Interviewer: An aspartate stands out at this site, a negative charge on a strand beside leucine and valine. It belongs to an ASCH domain-containing protein, possibly a single domain of it, and the binder is an antibody Fv.

Target sequence: MVAYSFHEQFADAITSGTKSQTVRVYRRRNPRIGEKLQLFTNLRRRTCRKLLVKDTICTLVDEIEIEISSAISAKIASIVINGIPLSKKEIDDFAHADGFKNGPLGWTAVHAMGSFFKRHHGFGTFHGVVIHWRLSEPLEAAE

Starting VH and VL: VH: EVQLVESGGGLVQPGGSLRLSCAASGFTLGDYQMSWVRQAPGKGPEWVANINSDGSLTHYVDSVKGRFTISRDNAKNSLYLQMNSLRAEDTAVYYCARTSYRERAFAYWGQGTLVTVSS VL: DIQMTQSPSSLSASVGDRVTVTCRASEFIGAYLNWYQQKPGKAPKVLIYAALFLYSGVPSRFSGSGSGTDFTLTISSLQPEDFATYYCQQFNKFPYTFGQGTKLEIK

Folding the sequences together gives this model.
Amino acid sequence: MVAYSFHEQFADAITSGTKSQTVRVYRRRNPRIGEKLQLFTNLRRRTCRKLLVKDTICTLVDEIEIEISSAISAKIASIVINGIPLSKKEIDDFAHADGFKNGPLGWTAVHAMGSFFKRHHGFGTFHGVVIHWRLSEPLEAAE
Amino acid sequence: EVQLVESGGGLVQPGGSLRLSCAASGFTLGDYQMSWVRQAPGKGPEWVANINSDGSLTHYVDSVKGRFTISRDNAKNSLYLQMNSLRAEDTAVYYCARTSYRERAFAYWGQGTLVTVSS
Amino acid sequence: DIQMTQSPSSLSASVGDRVTVTCRASEFIGAYLNWYQQKPGKAPKVLIYAALFLYSGVPSRFSGSGSGTDFTLTISSLQPEDFATYYCQQFNKFPYTFGQGTKLEIK
């Protein structure tokens, strides 16, 4: 069982089901497919709270590279998943699936993701994994 | 409704060429990776080639490298396989199949087109 | 290339039986394995992805298990429409590879 902490901005997306993946740095051990995940906000703090009541099950673990440009803005220059680069449309879909949203004045989910990654990881190439999940399904074998 | 329709199969002599097409409808081709998968008579499927969503990266099974070229035209919602220097062992039904980084499976297949390489 | 070996190559069973098909990868693939069903004259149809999870619309009598190199597809109560050939397929790395198949015949 693996626990992940999320910034509060993602809590609604996780509880509504619009976010079912997270980008993380490499660990000694990533979750295995089929392993239970626990999703929290403020893990290891007094305000710690579990985001989903049902068990969440790891469905995929992808390798990812994200290039954050050091130009004028924190721009996502590329996303590569398992060695395959994403198109511009796929990058936008990825940003939404990762819990980023379009905002006012032409602000896009991709801009929000770029800014977030720059703040937490800096400019350049981020190397990590995408952990995917779904809610557990109660499948009972017929007797 | 998602549909994939292959065409361009037929009888060809060894050393010949064919160009297969796959017409996609009910979805935007540019959102997906696409593969060609073939199946020789009485045998299991064999993955042949993959192309990423914008066409910038391709992969091939070793037996077809240098002879086959996968390509796409996202504006026409179409996938292609150019097959050159055909051999008898290339005889198979050729399917186009859709996947994406999210699906991680071949969930949609066409009906297939038969390629026969024979004297 | 990752070789996928299925067993048995063919199998006869009766309606209502529990059947099991196995698949072995020549190297560690984690759980990056799919199962497909193919009926004569038709394209393969995905049943199980990531070794464990039913694809949308697949009956719950199908289940998958395993990780690493050894994988199992189980049909808990065989139905007449389950007469088909079953393939495993690794989705861990290129070239993607399929097993040779298990033909399931109804007695």
């Amino acid at each position: 069982m693996v626990a992940y902490s999320f910034h509060e901005q993602f809590a609604d997306a996780i509880t509504s089901g619009t976010k079912s993946q997270t980008v993380r740095v490499y660990r000694r051990r990533n979750p295995r497919i089929g392993e239970k995940l626990q999703l929290f906000t403020n893990l290891r703090r007094r305000t710690c709270r579990k985001l989903l009541v049902k068990d969440t099950i790891c469905t995929l673990v992808d390798e990812i590279e994200i290039e954050i440009s050091s130009a004028i803005s924190a721009k996502i220059a590329s996303i590569v998943i398992n060695g395959i680069p994403l198109s511009k449309k796929e990058i936008d879909d990825f940003a939404h699936a990762d819990g980023f949203k379009n905002g006012p004045l032409g602000w896009t989910a991709v801009h929000a993701m770029g800014s977030f990654f720059k703040r937490h990881h800096g400019f350049g190439t981020f190397h990590g994994v995408v952990i995917h999940w779904r809610l557990s399904e109660p499948l009972e074998a017929a007797e | 409704e998602v549909q994939l329709v292959e065409s361009g199969g037929g009888l060809v002599q060894p050393g010949g060429s064919l160009r297969l097409s796959c017409a996609a409808s009910g979805f935007t081709l540019g959102d997906y990776q696409m593969s060609w998968v073939r199946q020789a008579p009485g045998k299991g499927p064999e993955w042949v080639a993959n192309i990423n969503s914008d066409g910038s990266l391709t992969h091939y099974v070793d037996s077809v490298k240098g002879r086959f070229t996968i390509s796409r035209d996202n504006a026409k919602n179409s996938l292609y396989l150019q097959m050159n220097s055909l051999r008898a062992e290339d005889t198979a039904v050729y399917y186009c199949a859709r996947t994406s980084y999210r699906e991680r499976a071949f969930a949609y297949w066409g009906q297939g087109t038969l390629v026969t390489v024979s004297s | 290339d990752i070789q996928m070996t299925q067993s048995p190559s063919s199998l006869s069973a009766s309606v209502g039986d529990r059947v099991t098909v196995t698949c072995r990868a020549s190297e560690f693939i984690g759980a990056y394995l799919n199962w497909y069903q193919q009926k004569p004259g038709k394209a393969p149809k995905v049943l199980i992805y990531a070794a464990l999870f039913l694809y949308s619309g697949v009956p719950s009598r199908f289940s998958g298990s395993g990780s690493g190199t050894d994988f199992t597809l189980t049909i808990s109560s065989l139905q007449p429409e389950d007469f088909a050939t079953y393939y495993c397929q690794q989705f861990n790395k290129f070239p993607y590879t399929f097993g040779q198949g298990t033909k399931l015949e109804i007695k």

How should we read the results?

Designer: All structures and binding outcomes here are computational predictions, not measured in any assay. Numbering runs sequentially along each chain. Binder residues carry VH or VL, and the others, such as that aspartate, D62, are the target's. Each mutant is compared with the template, the best design so far.

Interviewer: VH R104, in CDR-H3, lies against L60 and forms a salt bridge with D62. What does VH R104Q do?

Designer: The modelled interaction gets much weaker, and the mutant has no reliable placement. Glutamine is shorter and neutral, so losing the charge pair is a likely cause.

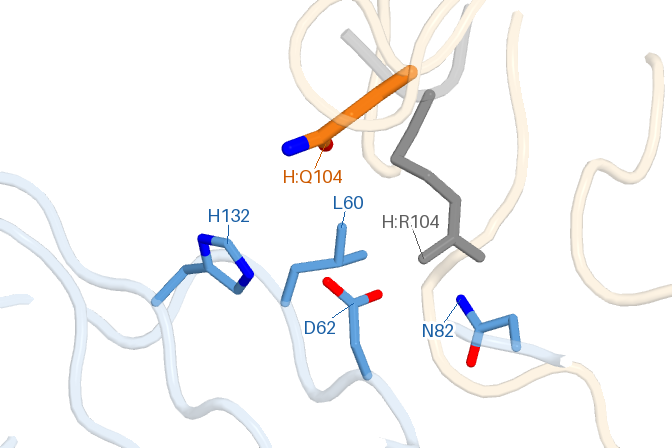
VH R104Q near L60, D62, N82 and H132, with the old side chain gray, the new one orange and target residues blue. Throughout, dashed lines are the polar contacts of just the one model drawn; the text counts only contacts that most of the models share.

Interviewer: Framework residue VL Y49 has no consistent contact. What about VL Y49D?

Designer: It is predicted to be harmless, but no help, so the template stays. The aspartate forms a salt bridge with R134, while VH L57 loses contact with P85. The gain and loss may cancel.

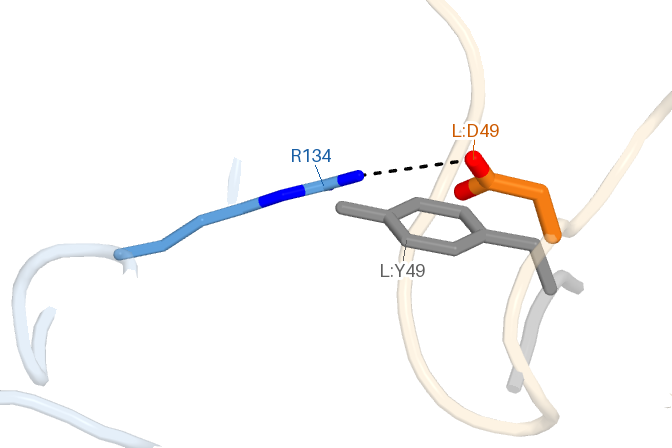
VL Y49D with target residue R134.

Interviewer: VH N52, in CDR-H2, only grazes I84 and P85. How does VH N52I fare?

Designer: Predicted affinity is higher, and this becomes the template. Isoleucine rests on P85 and the binder shifts. The VH Y101 backbone gains a hydrogen bond to E90, and VL Y32 gains one to N82, while VH Q33 leaves I84 and VH S53 loses its bond to E90. A nonpolar side chain probably suits the proline ring, though the rearrangement may contribute too.

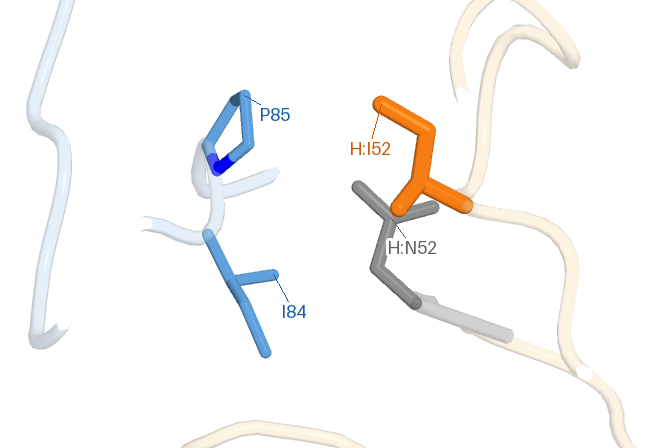
VH N52I beside I84 and P85.

Interviewer: VL Y32, in CDR-L1, now leans on L60 and hydrogen-bonds to D62 and N82. What happens with VL Y32H?

Designer: The modelled interaction gets weaker. Histidine contacts only N82, and the pose moves. VH S53 bonds to S87 and VL L52 meets I33, but VH Y101 loses its hydrogen bonds to D62, E90 and H132. The smaller ring probably cannot span what tyrosine does.

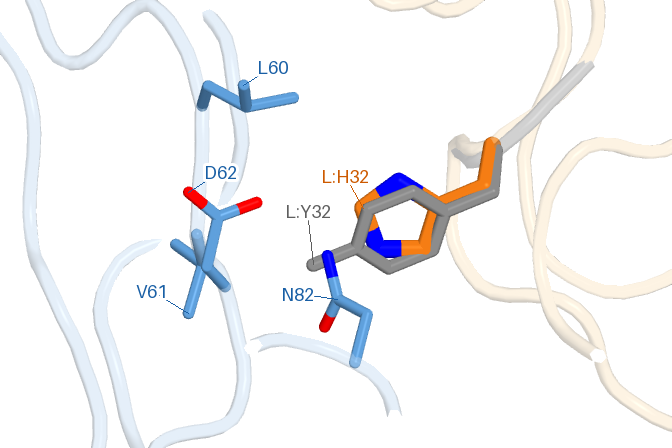
VL Y32H near L60, V61, D62 and N82, with the old binder laid onto the new pose.

Interviewer: VH I52 rests on P85. And VH I52M?

Designer: That is predicted to be very harmful, and the model cannot settle on a binding mode. Methionine is also nonpolar, so isoleucine's compact, branched shape may matter as well.

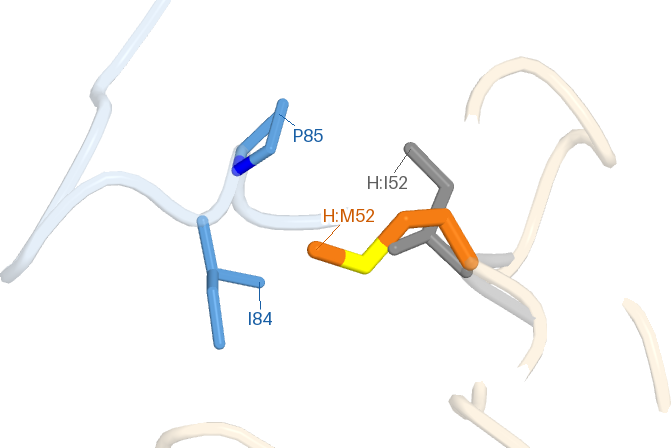
VH I52M near I84 and P85, with the variant laid onto the earlier design's pose.

Interviewer: In this template, VH R104 contacts L60, pairs with D62 and hydrogen-bonds to H132. What does VH R104Y give?

Designer: Much lower predicted affinity, with no dependable pose. Tyrosine offers bulk and a hydrogen-bond donor but, like glutamine, no charge. Both results suggest that this spot needs arginine's positive charge and reach.

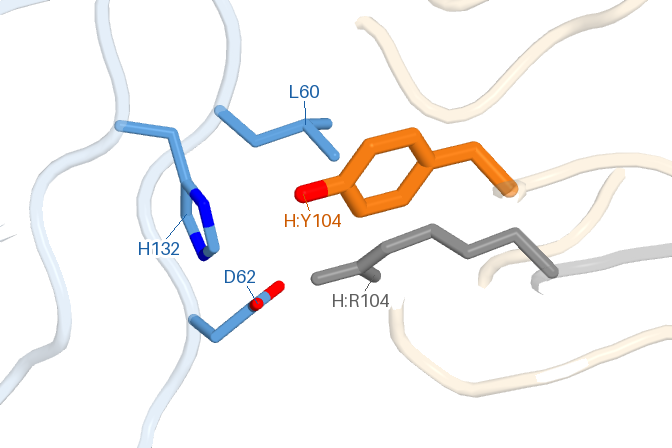
VH R104Y with L60, D62 and H132.

Interviewer: VH S100, in CDR-H3, just brushes E90. What about VH S100N?

Designer: The substitution is predicted to be harmful. Asparagine makes no more contact than serine, and the binder shifts. VH S53 reaches S87, and VL L52 and VL F53 reach I33, but the VH Y101 backbone loses its bond to E90. The larger side chain may unsettle the loop.

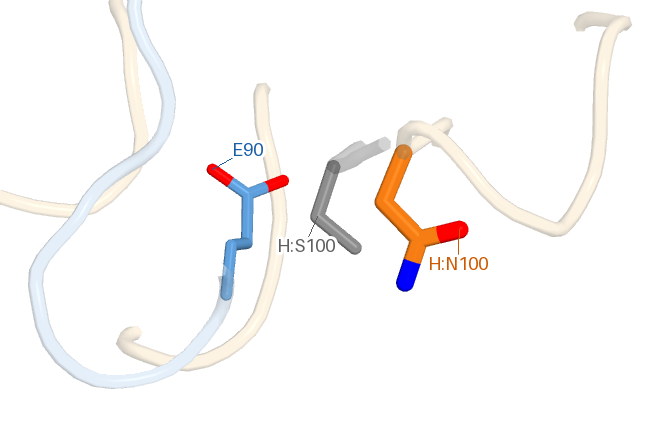
VH S100N beside E90.

Interviewer: VL A31, in CDR-L1, sits against I33. How does VL A31L do?

Designer: The modelled interaction gets far weaker, and the binder's position becomes uncertain. Leucine would suit I33 chemically, so my inference is that it lacks room.

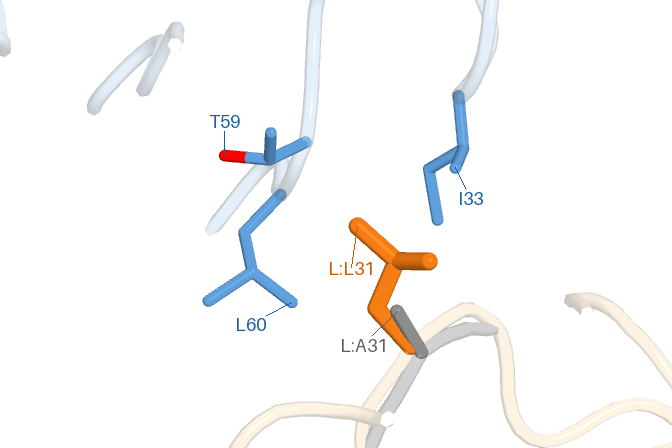
VL A31L near I33, T59 and L60, with the variant laid onto the earlier design's pose.

Interviewer: VH D31, in CDR-H1, lies along K89, and its backbone hydrogen-bonds to S87. What follows from VH D31F?

Designer: Predicted affinity is much lower, and no convincing complex emerges. The backbone could in principle still make its bond, so the trouble may be a bulky ring replacing a negative charge beside the lysine.

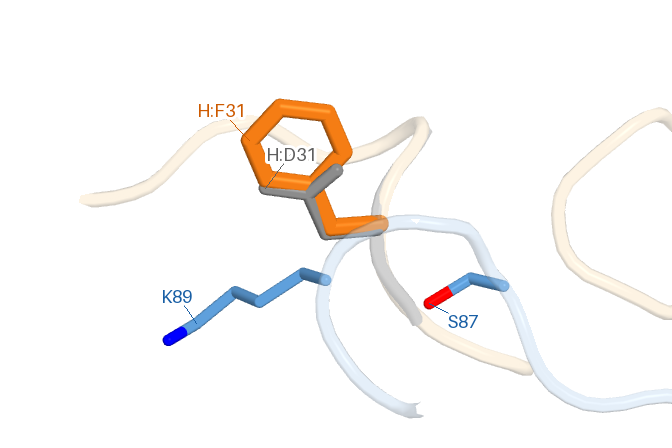
VH D31F near S87 and K89, with the variant laid onto the earlier design's pose.

Interviewer: VL F53, in CDR-L2, lies against T59 and R134. What does VL F53T do?

Designer: It is predicted to be helpful and is carried forward. Threonine makes no lasting contact, while framework residue VL S67 now meets I33. Removing the ring may let this edge settle, but the contacts don't clearly explain the gain.

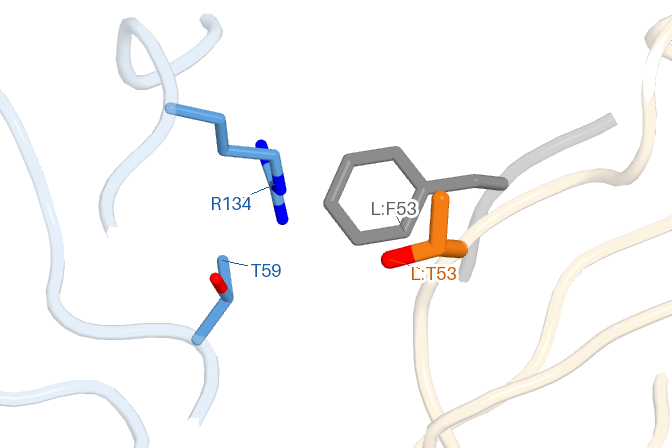
VL F53T with T59 and R134.

Interviewer: VH I52 still rests on P85. What about VH I52D?

Designer: The modelled interaction gets weaker. Aspartate hardly reaches P85, much like the original asparagine. Taken with methionine, this suggests the position needs both nonpolar character and a suitable shape.

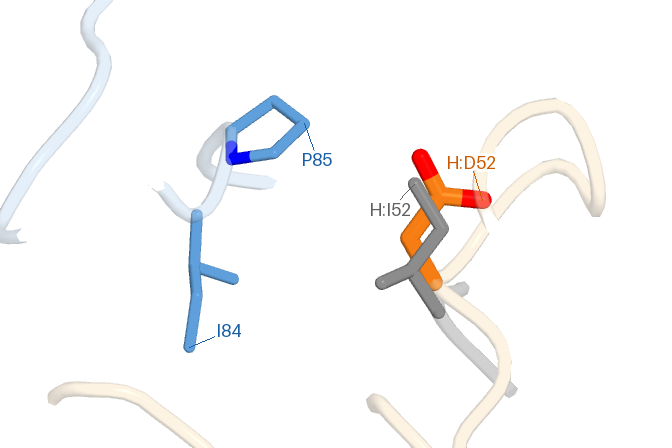
VH I52D beside I84 and P85.

Interviewer: VL L52, in CDR-L2, makes only glancing contact with I33. How does VL L52E fare?

Designer: Predicted affinity is about the same, and leucine stays. Glutamate lies along R134 and forms a salt bridge. As with VL Y49D, that brings no net gain, perhaps because water competes for these charges.

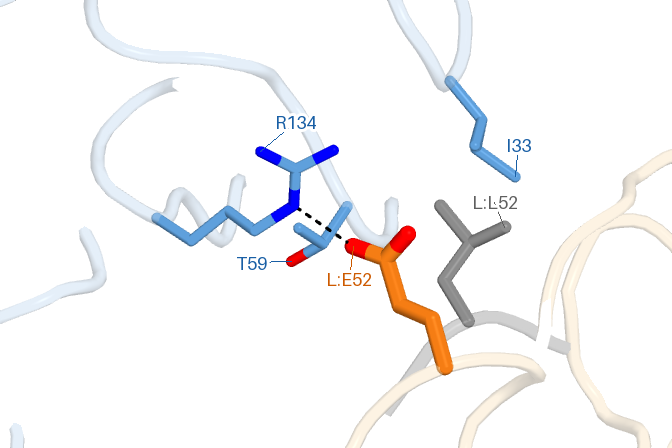
VL L52E with I33, T59 and R134.

Interviewer: And VL L52F, replacing that same lightly engaged leucine?

Designer: It is predicted to be harmless, with no benefit, so the template stands. The ring settles against R134. Since aliphatic, acidic and aromatic side chains perform alike, this position probably contributes little.

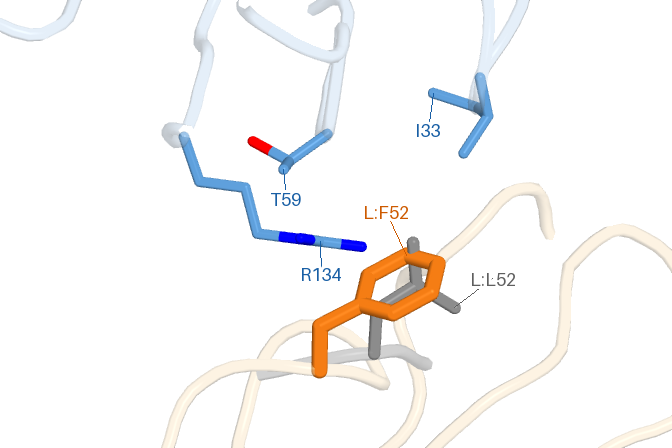
VL L52F with I33, T59 and R134.

Interviewer: VH S53, in CDR-H2, only skims S87. What happens with VH S53F?

Designer: The modelled interaction gets stronger, making this the new template. Phenylalanine lies across P85, L86 and S87. It probably buries loop surface that serine leaves open, extending the nonpolar patch at VH I52.

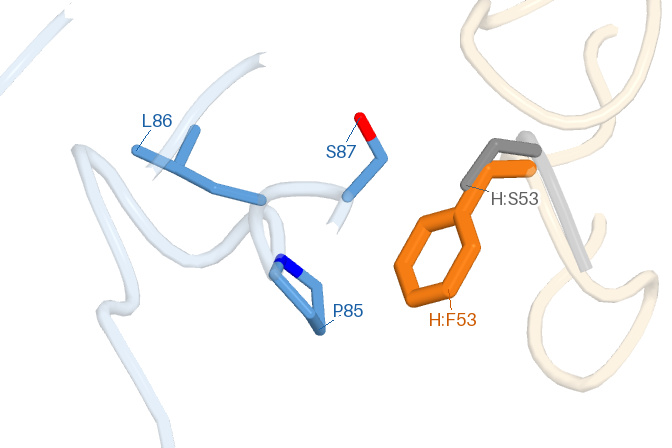
VH S53F with P85, L86 and S87.

Interviewer: VH Y101, in CDR-H3, nestles against I81, L86 and F94. It hydrogen-bonds to D62 and H132, and through its backbone to E90. What does VH Y101K do?

Designer: It is predicted to be very harmful. Lysine keeps only a faint contact with E90, and VH S100 loses its own contact there. Despite the nearby acids, a positive charge apparently cannot replace a ring that fills a hydrophobic pocket and presents a hydroxyl to polar partners.

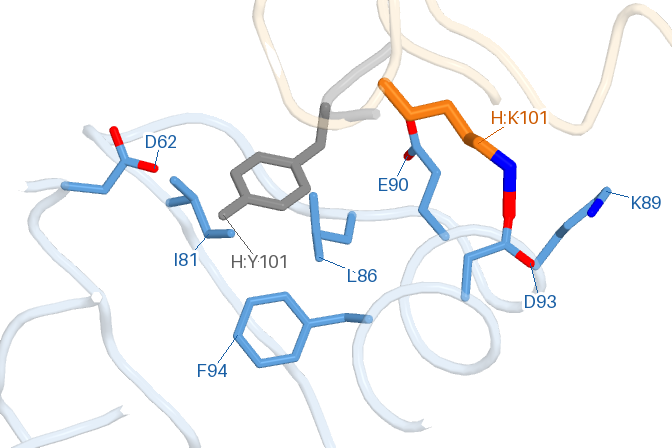
VH Y101K with D62, I81, L86, K89, E90, D93 and F94.

Interviewer: VH Y32, in CDR-H1, lies against K89. What about VH Y32W?

Designer: Predicted affinity is lower. Tryptophan contacts K89 too, so the contacts don't explain the drop. The larger ring may simply fit less well.

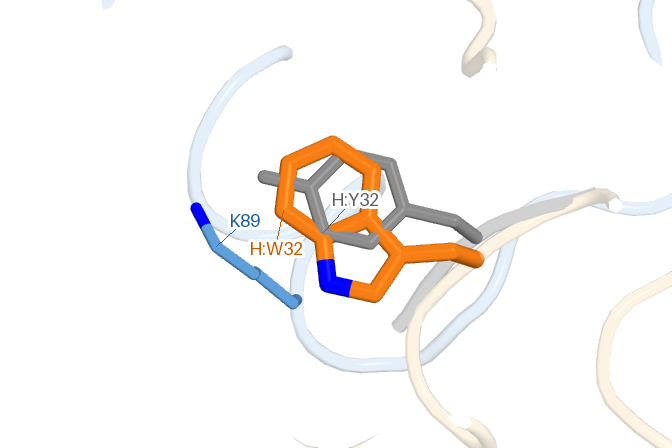
VH Y32W beside K89.

Interviewer: VH F53 covers P85, L86 and S87. How does VH F53V do?

Designer: The modelled interaction gets much weaker. Valine reaches only S87, and VH Y101 loses its hydrogen bond to D62. Serine and valine both trail phenylalanine, which suggests that the loop needs a broad side chain to cover it.

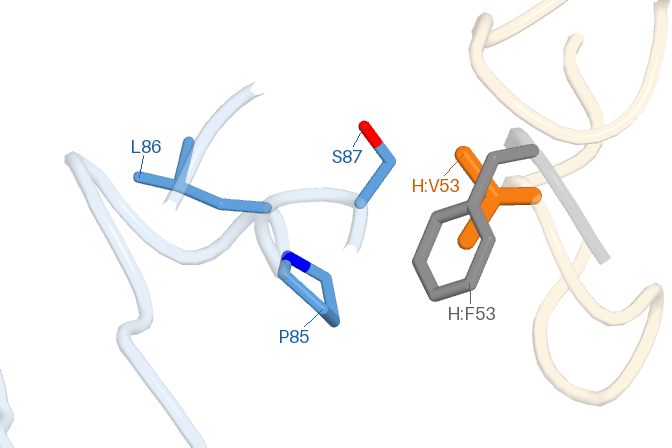
VH F53V with P85, L86 and S87.

Interviewer: Which design comes out best overall?

Designer: The one carrying VH N52I/S53F and VL F53T. Its predicted affinity is much higher than the starting design's, and its interface is modelled with confidence.

Final VH and VL: VH: EVQLVESGGGLVQPGGSLRLSCAASGFTLGDYQMSWVRQAPGKGPEWVANIIFDGSLTHYVDSVKGRFTISRDNAKNSLYLQMNSLRAEDTAVYYCARTSYRERAFAYWGQGTLVTVSS VL: DIQMTQSPSSLSASVGDRVTVTCRASEFIGAYLNWYQQKPGKAPKVLIYAALTLYSGVPSRFSGSGSGTDFTLTISSLQPEDFATYYCQQFNKFPYTFGQGTKLEIK

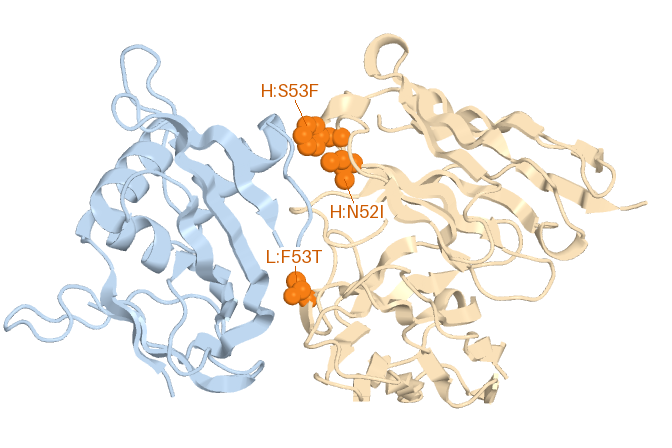
The whole final complex, with the target pale blue, the binder pale orange and the side chains that differ from the start as orange spheres.

Interviewer: So what does this target want from a binder?

Designer: The predictions favor a core built around D62, with arginine at VH 104 to pair with it and tyrosines at VH 101 and VL 32 to hydrogen-bond to it. The VH tyrosine also lies against I81, L86 and F94, while the VL tyrosine covers L60. Along the loop from P85 to S87, they favor a compact, branched, nonpolar residue at VH 52 and a broad aromatic ring at VH 53. Beside K89, aspartate at VH 31 and tyrosine at VH 32 are worth keeping.

Small side chains are preferred at VL 31, VL 53 and VH 100. Avoid removing the charge at VH 104, replacing the core tyrosines, shrinking VH 53, or putting methionine or a small polar residue at VH 52. New contacts with R134, even salt bridges, bring no predicted gain.